# Shaping a minibinder against a Panacea domain protein

The starting design is an 82-residue minibinder that lays its beta strands against an antitoxin SocA-like Panacea domain-containing protein from Gammaproteobacteria.

Target sequence: MHINQAGDYIILKLTEAFDEFNHLKLHKLLYYAQAWYLAFYGKKLFAEDFQAWIHGPINRTLYDRFVSTKSLYSDIERDDISPEFELNALSVQNRNHLDTILETDAKFSGVQLEEMTHKETPWIEARKGYRSSQRCEEPINAVVMREYYAARLKVNNDK

Starting design: NLEEALRVVVEIIERTLPKIRRRFPNARVDVYVYLERRDGGRYIGVNFIVDDGDDDYVLRYFVDVDKVEVEEDLQNYLDDFR

Modelled complex:
């Protein structure tokens, strides 16, 4: 599915619940949507890889959509949903997947989610060879993501 | 309260920005002030992003709106900054 459709779905669900959130948090929720889709289904939800920014995983297409009007710390609001957004264009499977991500991760702030990604192998490996402060736009490898997050499922299942 | 917390934010910026400019005289410094909600509390986040060539250094503070207390989150790209 396109990143903007998933983003608009998340904006819709969070604003319907009156949950305030910012641009940073939107990126992190979508990153985990990709991560767990790779773990559950073995394939990418979004065709574009996330980049290993100092602010955690960032989707370039989503960033470019908002950058002219909103920083990473600007709130995202209902009016930010694309006029072309159609809920019925999303599959039931994709809506259920995104709902599961929201149930699991929407309780965390954008900063908390960013801190989580900084401790996880996919982001760390993508920054290999960079200083901690160095600007980096390397893609986060989807194979590394699948292996890392799927292993978390196997540990939980063995208990 | 919010007004007291915002005064503390101003003090943080007034104290911190000159130190950053002395350390990084040629860097662009962006300051972001934003609301952060977590753990049932309200915080004002203050981020200094220091663009020094190929590096972005981040210095981050949180001010608890209700308690008017400062928390440092040195996500630390300024290891020797204090």

The binder's Tyr32 and Tyr34 rest on target Tyr73, while its Arg60 pairs with target Glu114. A cluster of binder aspartates meets the target loop bearing Arg131 and Arg135. All structures and shifts in binding described here are computed, not measured.

## Asn47Ala

Problem: Binder Asn47, on the second strand, hydrogen-bonds to target Tyr73. What happens if it shrinks to alanine?

Solution: Predicted affinity rises, and the change is kept. Ala47 sits against Tyr73, which now also touches and hydrogen-bonds to binder Arg60, perhaps because there is more room. Binder Gln75 gains a hydrogen bond to target His118.

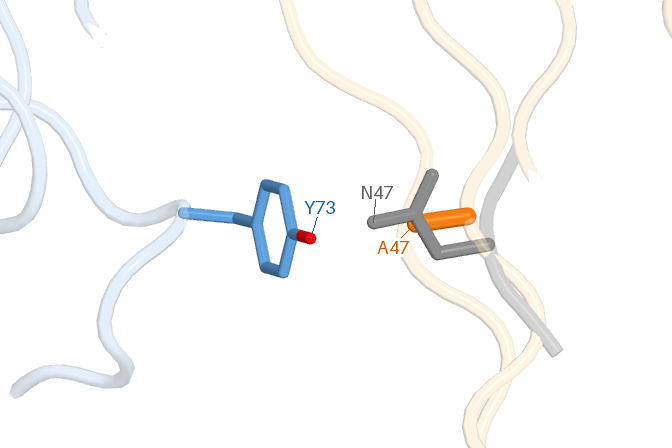
Asn47Ala beside Tyr73, with the old side chain gray, the new one orange and target residues blue. Here and below, any dashes link polar atoms that lie close in one sampled model; the text follows the consensus of the predictions, so the two can differ.

## Glu36Leu

Problem: Binder Glu36, on the first strand, hydrogen-bonds to target Ser109 and touches Val111. How does leucine compare?

Solution: The calculation strongly disfavors it, so glutamate stays. Leu36 touches Ser109 but loses the hydrogen bond and the Val111 contact, suggesting that this site needs a polar partner.

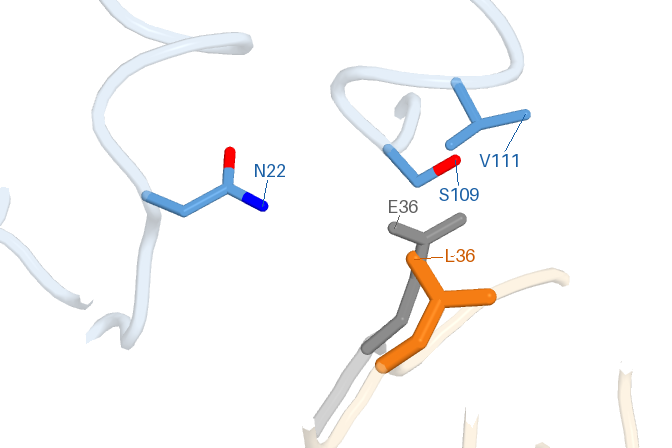
Glu36Leu with target Asn22, Ser109 and Val111.

## Asp51Leu + Tyr57Glu + Phe62His

Problem: On the binder's second and third strands, Asp51 pairs with target Arg135, Tyr57 touches target Ser133, and Phe62 covers target Val111. What follows from replacing all three?

Solution: This mutant is far less likely to bind, by the model, and is dropped. It cannot be placed reliably on the target. Removing a salt bridge and making a hydrophobic contact polar could both hurt, but no single change can be blamed.

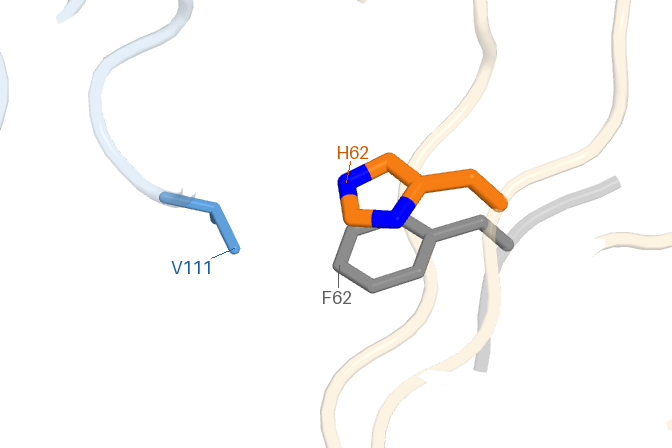
Phe62His with target Val111.

## Ile49Glu

Problem: Binder Ile49, on the second strand, only grazes target His55 and Tyr73. What does a carboxylate do here?

Solution: It is predicted to boost binding and is carried forward. Glu49 lies against both rings and hydrogen-bonds to each, probably satisfying polar groups that isoleucine cannot. Binder Asp55 loses its hydrogen bond to the backbone of target Gln134.

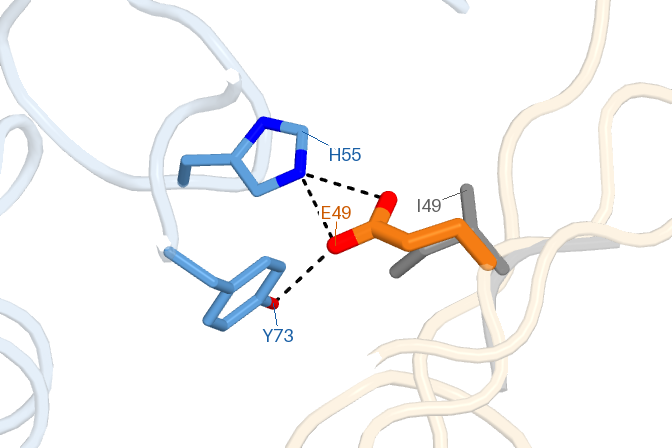
Ile49Glu with target His55 and Tyr73.

## Tyr32Phe

Problem: Binder Tyr32, on the first strand, leans on target Ser71 and Tyr73. Does its hydroxyl matter?

Solution: Predicted affinity hardly moves, and tyrosine stays. Phenylalanine makes the same contacts, so the ring seems sufficient.

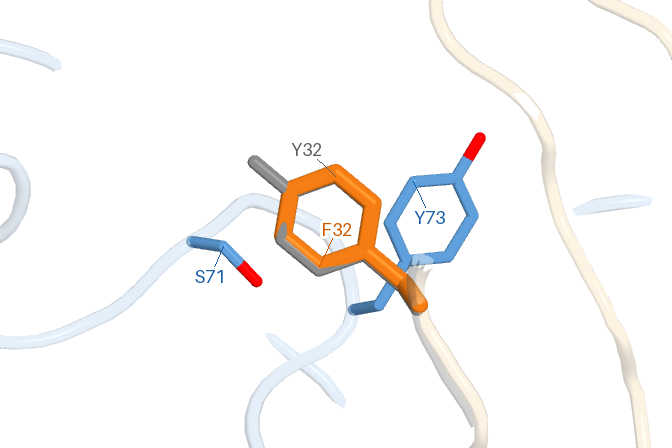
Tyr32Phe with target Ser71 and Tyr73.

## Tyr32Phe + Leu35Lys + Gln75Glu

Problem: Binder Tyr32 meets target Ser71 and Tyr73, Leu35 on the same strand brushes target Glu20, and loop residue Gln75 touches target Glu115. How does removing the hydroxyl while adding two charges fare?

Solution: The calculation favors this mutant, making it the best design so far. Phe32 keeps the ring contacts, and Lys35 forms salt bridges with target Glu20 and Asp75. Glu75 packs against and hydrogen-bonds to target His118, despite the like charges of nearby Glu114 and Glu115. Lysine's pairing is a plausible cause, though it is not isolated.

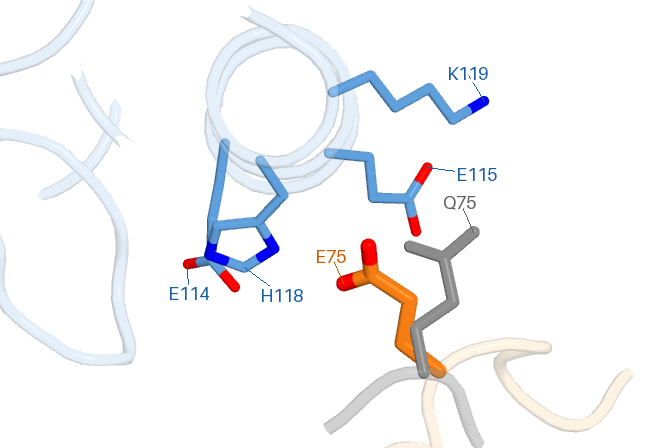
Gln75Glu with target Glu114, Glu115, His118 and Lys119.

## Ala47Tyr + Tyr57Val + Glu75Leu

Problem: Binder Ala47 touches target Tyr73, Tyr57 rests on target Ser133, and Glu75 hydrogen-bonds to target His118. What comes of this reshaping?

Solution: Predicted affinity falls steeply, and nothing is kept. Tyr47 still meets Tyr73, Val57 scarcely reaches Ser133, and Leu75 touches His118 without a hydrogen bond. Binder Lys35 also loses target Asp75. Crowding at position 47 or the lost contacts could be responsible.

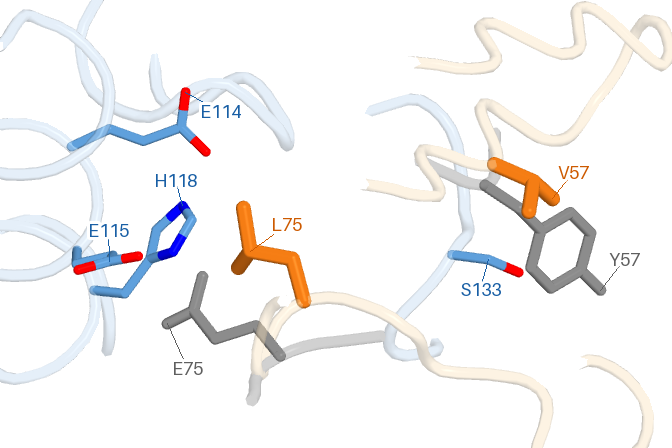
Glu75Leu and Tyr57Val with target Glu114, Glu115, His118 and Ser133.

## Asn1Gly + Tyr34Phe + Tyr77Thr

Problem: Binder Tyr34, on the first strand, touches target Tyr73, while loop residues Asn1 and Tyr77 have no lasting target contact at this stage. Do these changes register?

Solution: The calculation is indifferent, and they are set aside. Phe34 retains Tyr73 and the loop positions remain unengaged, which likely explains the tie.

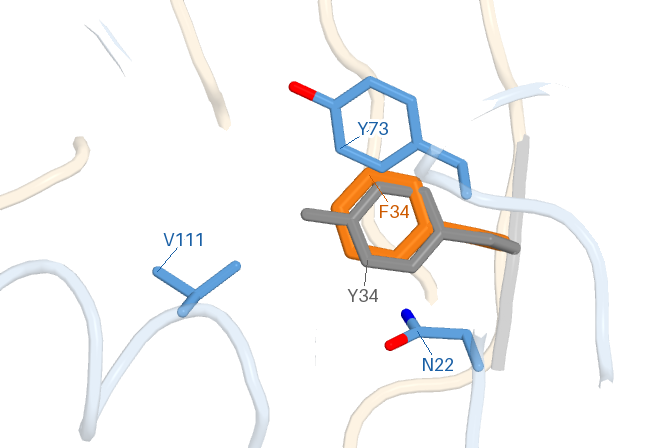
Tyr34Phe with target Asn22, Tyr73 and Val111.

## Tyr34Phe

Problem: What if binder Tyr34, against target Tyr73, is the only residue changed?

Solution: Predicted binding holds level, so tyrosine remains. Phe34 touches target Val111 as well as Tyr73, apparently adding little.

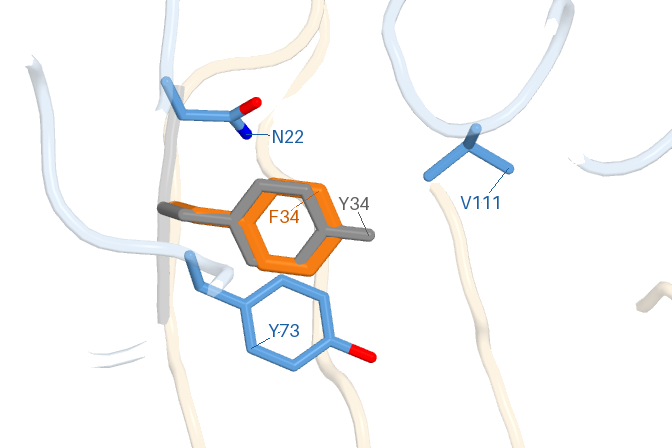
Tyr34Phe near target Asn22, Tyr73 and Val111.

## Arg37Lys

Problem: Binder Arg37, on the first strand, now skims target Ser109 and Gln112. Does the choice of basic residue matter?

Solution: By the model, binding is about as likely, and arginine stays. Lysine keeps both the charge and the faint contacts, so presumably little is at stake.

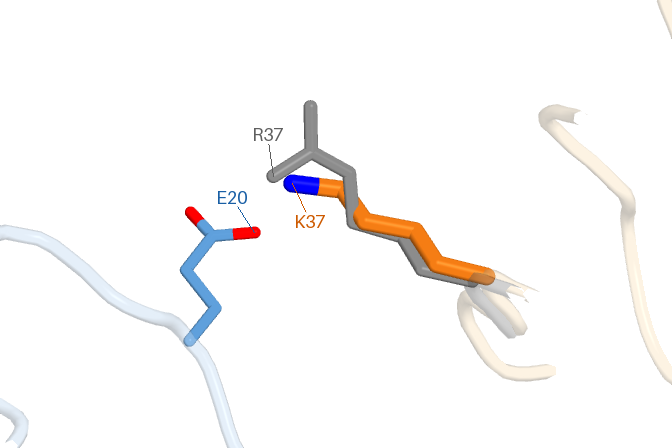
Arg37Lys with target Glu20.

## Arg15Glu + Tyr34Phe + Val68Leu

Problem: Binder Tyr34 touches target Tyr73, whereas Arg15 in the helix and Val68 on the fourth strand lack stable target partners. What does this combination do?

Solution: Predicted affinity is essentially unchanged, and the mutant is left behind. Phe34 again adds target Val111, and Glu15 and Leu68 find no partners. Binder Asp39 loses a hydrogen bond to target Gln112, and binder Glu75 parts from target Glu115. These effects may be small or cancel.

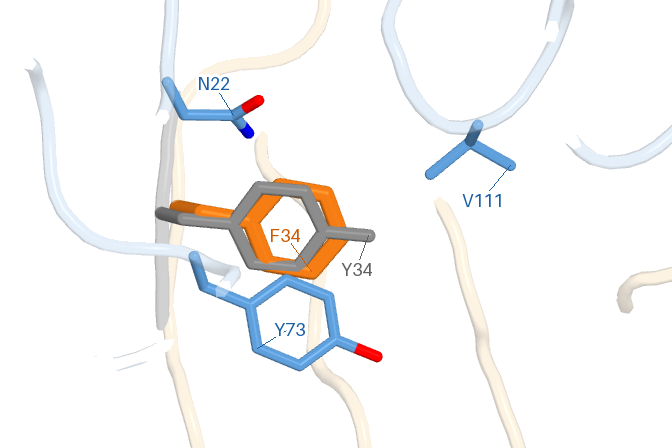
Tyr34Phe alongside target Asn22, Tyr73 and Val111.

## Gly53Tyr

Problem: The backbone of binder Gly53, in a loop, hydrogen-bonds to target Arg135. What does a large ring do here?

Solution: It is neither favored nor disfavored by the calculation, and is not adopted. The bond survives, presumably because it needs no side chain. Binder Asp55 adds a backbone bond to Arg135 and binder Val58 meets target His55, without evident benefit.

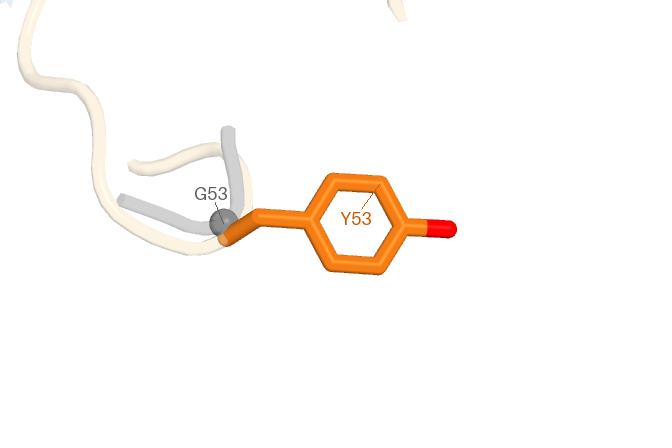
Gly53Tyr, with no target residue near enough to draw.

## Asp56Glu

Problem: Binder Asp56, on the third strand, touches target Ile54, pairs backbones with Ser133 and forms a salt bridge with Arg135. What if it lengthens?

Solution: Predicted affinity holds steady, and aspartate stays. Glu56 preserves these interactions and also lies against Arg135, suggesting that either length delivers the charge.

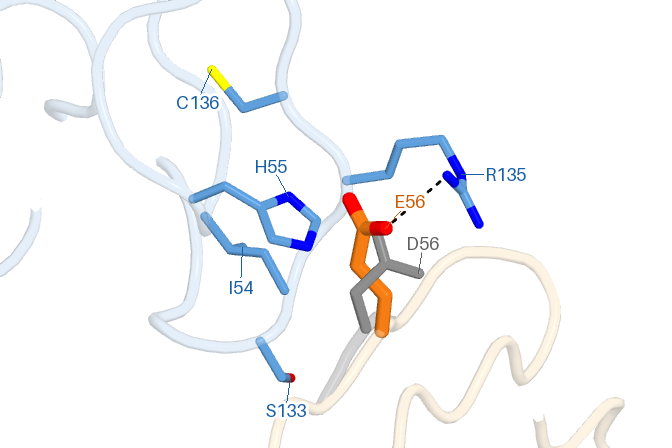
Asp56Glu with target Ile54, His55, Ser133 and Arg135.

## Phe32Tyr

Problem: Binder Phe32 rests on target Ser71 and Tyr73. What does restoring its hydroxyl do?

Solution: The model sees little difference, so phenylalanine remains. The contacts are the same, which points to Leu35Lys, Gln75Glu or both as the source of the earlier gain.

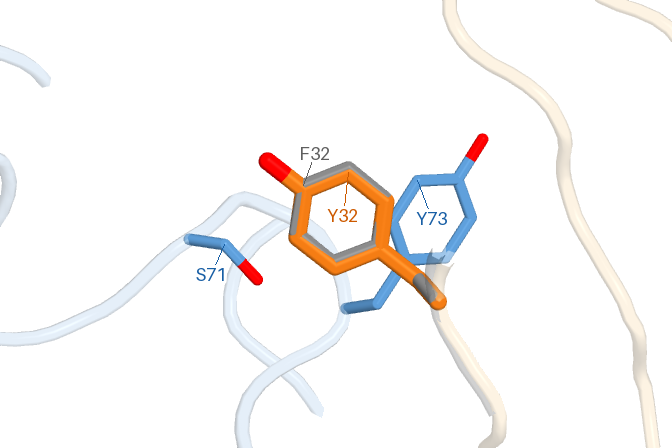
Phe32Tyr with target Ser71 and Tyr73.

## Arg60Tyr

Problem: Binder Arg60, on the third strand, lies against target Tyr73 and Val111, hydrogen-bonds to Tyr73 and forms a salt bridge with Glu114. How does tyrosine compare?

Solution: It is predicted to diminish binding greatly and is discarded. Tyr60 touches all three and hydrogen-bonds to Tyr73 and Glu114, so the missing positive charge is the likely cost.

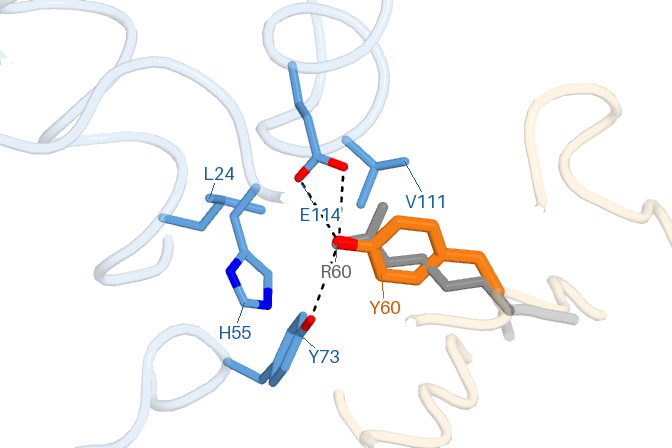
Arg60Tyr with target Tyr73, Val111 and Glu114.

## Arg60Ile

Problem: What about a branched hydrocarbon where binder Arg60 meets target Tyr73, Val111 and Glu114?

Solution: Predicted affinity falls sharply, and arginine stays. Ile60 only grazes Tyr73 and Val111, and binder Glu49 loses its packing against target His55. Both replacements remove the salt bridge, strengthening the case for charge.

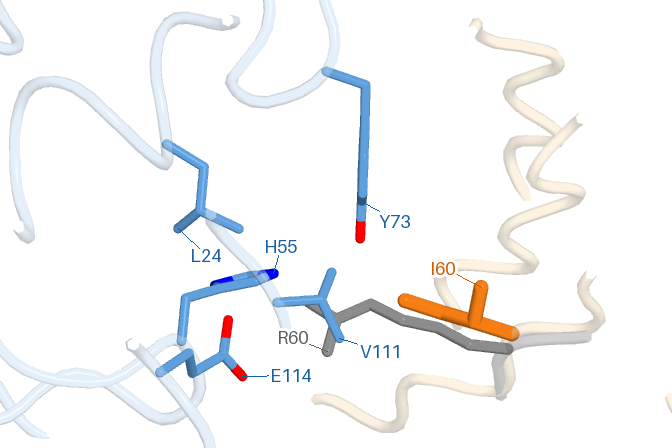
Arg60Ile with target His55, Tyr73, Val111 and Glu114.

## Arg37Lys + Arg42Asn + Phe81Leu

Problem: Binder Arg37 brushes target Ser109 and Gln112, while Arg42 on the second strand and Phe81 near the chain's end make no sustained target contact. What is the joint effect?

Solution: Predicted binding is much the same, and the changes are dropped. All three positions remain peripheral. Binder Val58 meets target His55, and binder Lys35 loses target Asp75, hinting that this bridge is dispensable.

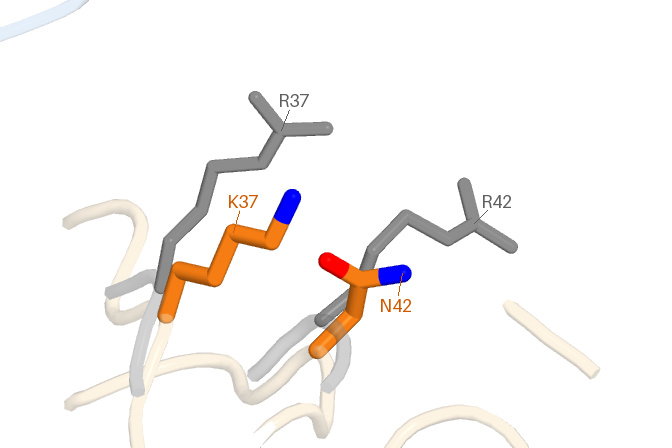
Arg37Lys and Arg42Asn, with no target residue near enough to draw.

## What this target wants

The best design overall carries Tyr32Phe + Leu35Lys + Asn47Ala + Ile49Glu + Gln75Glu. It is strongly favored over the start by the calculation, and its interface is confidently predicted.

Final design: NLEEALRVVVEIIERTLPKIRRRFPNARVDVFVYKERRDGGRYIGVAFEVDDGDDDYVLRYFVDVDKVEVEEDLENYLDDFR

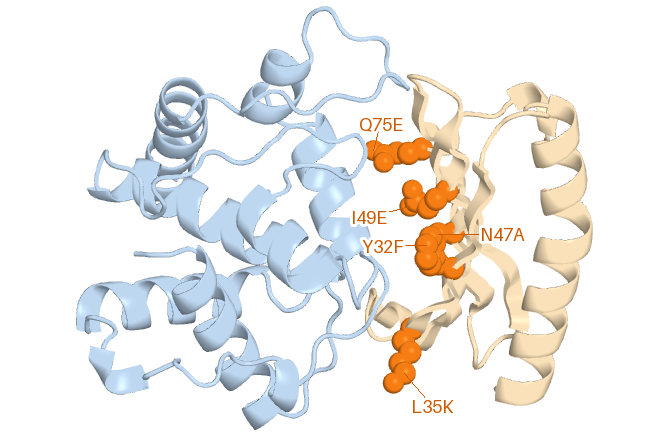
The final complex, with the target pale blue, the binder pale orange and side chains that differ from the start as orange spheres.

Around target Tyr73, the predictions favor a small residue at binder position 47, a glutamate at 49 that also reaches target His55, and an arginine at 60 that pairs with target Glu114. Either phenylalanine or tyrosine serves at 32 and 34.

They also favor binder Glu36 against target Ser109 and, taken together, Lys35 near target Glu20 and Glu75 near target His118. The binder's acidic stretch from 51 to 56 complements target Arg131 and Arg135, with either acid accepted at 56.

The predictions argue against removing the charge at 60, making 36 hydrophobic, or replacing several established contact residues at once. The changes tried away from the interface bring no predicted gain.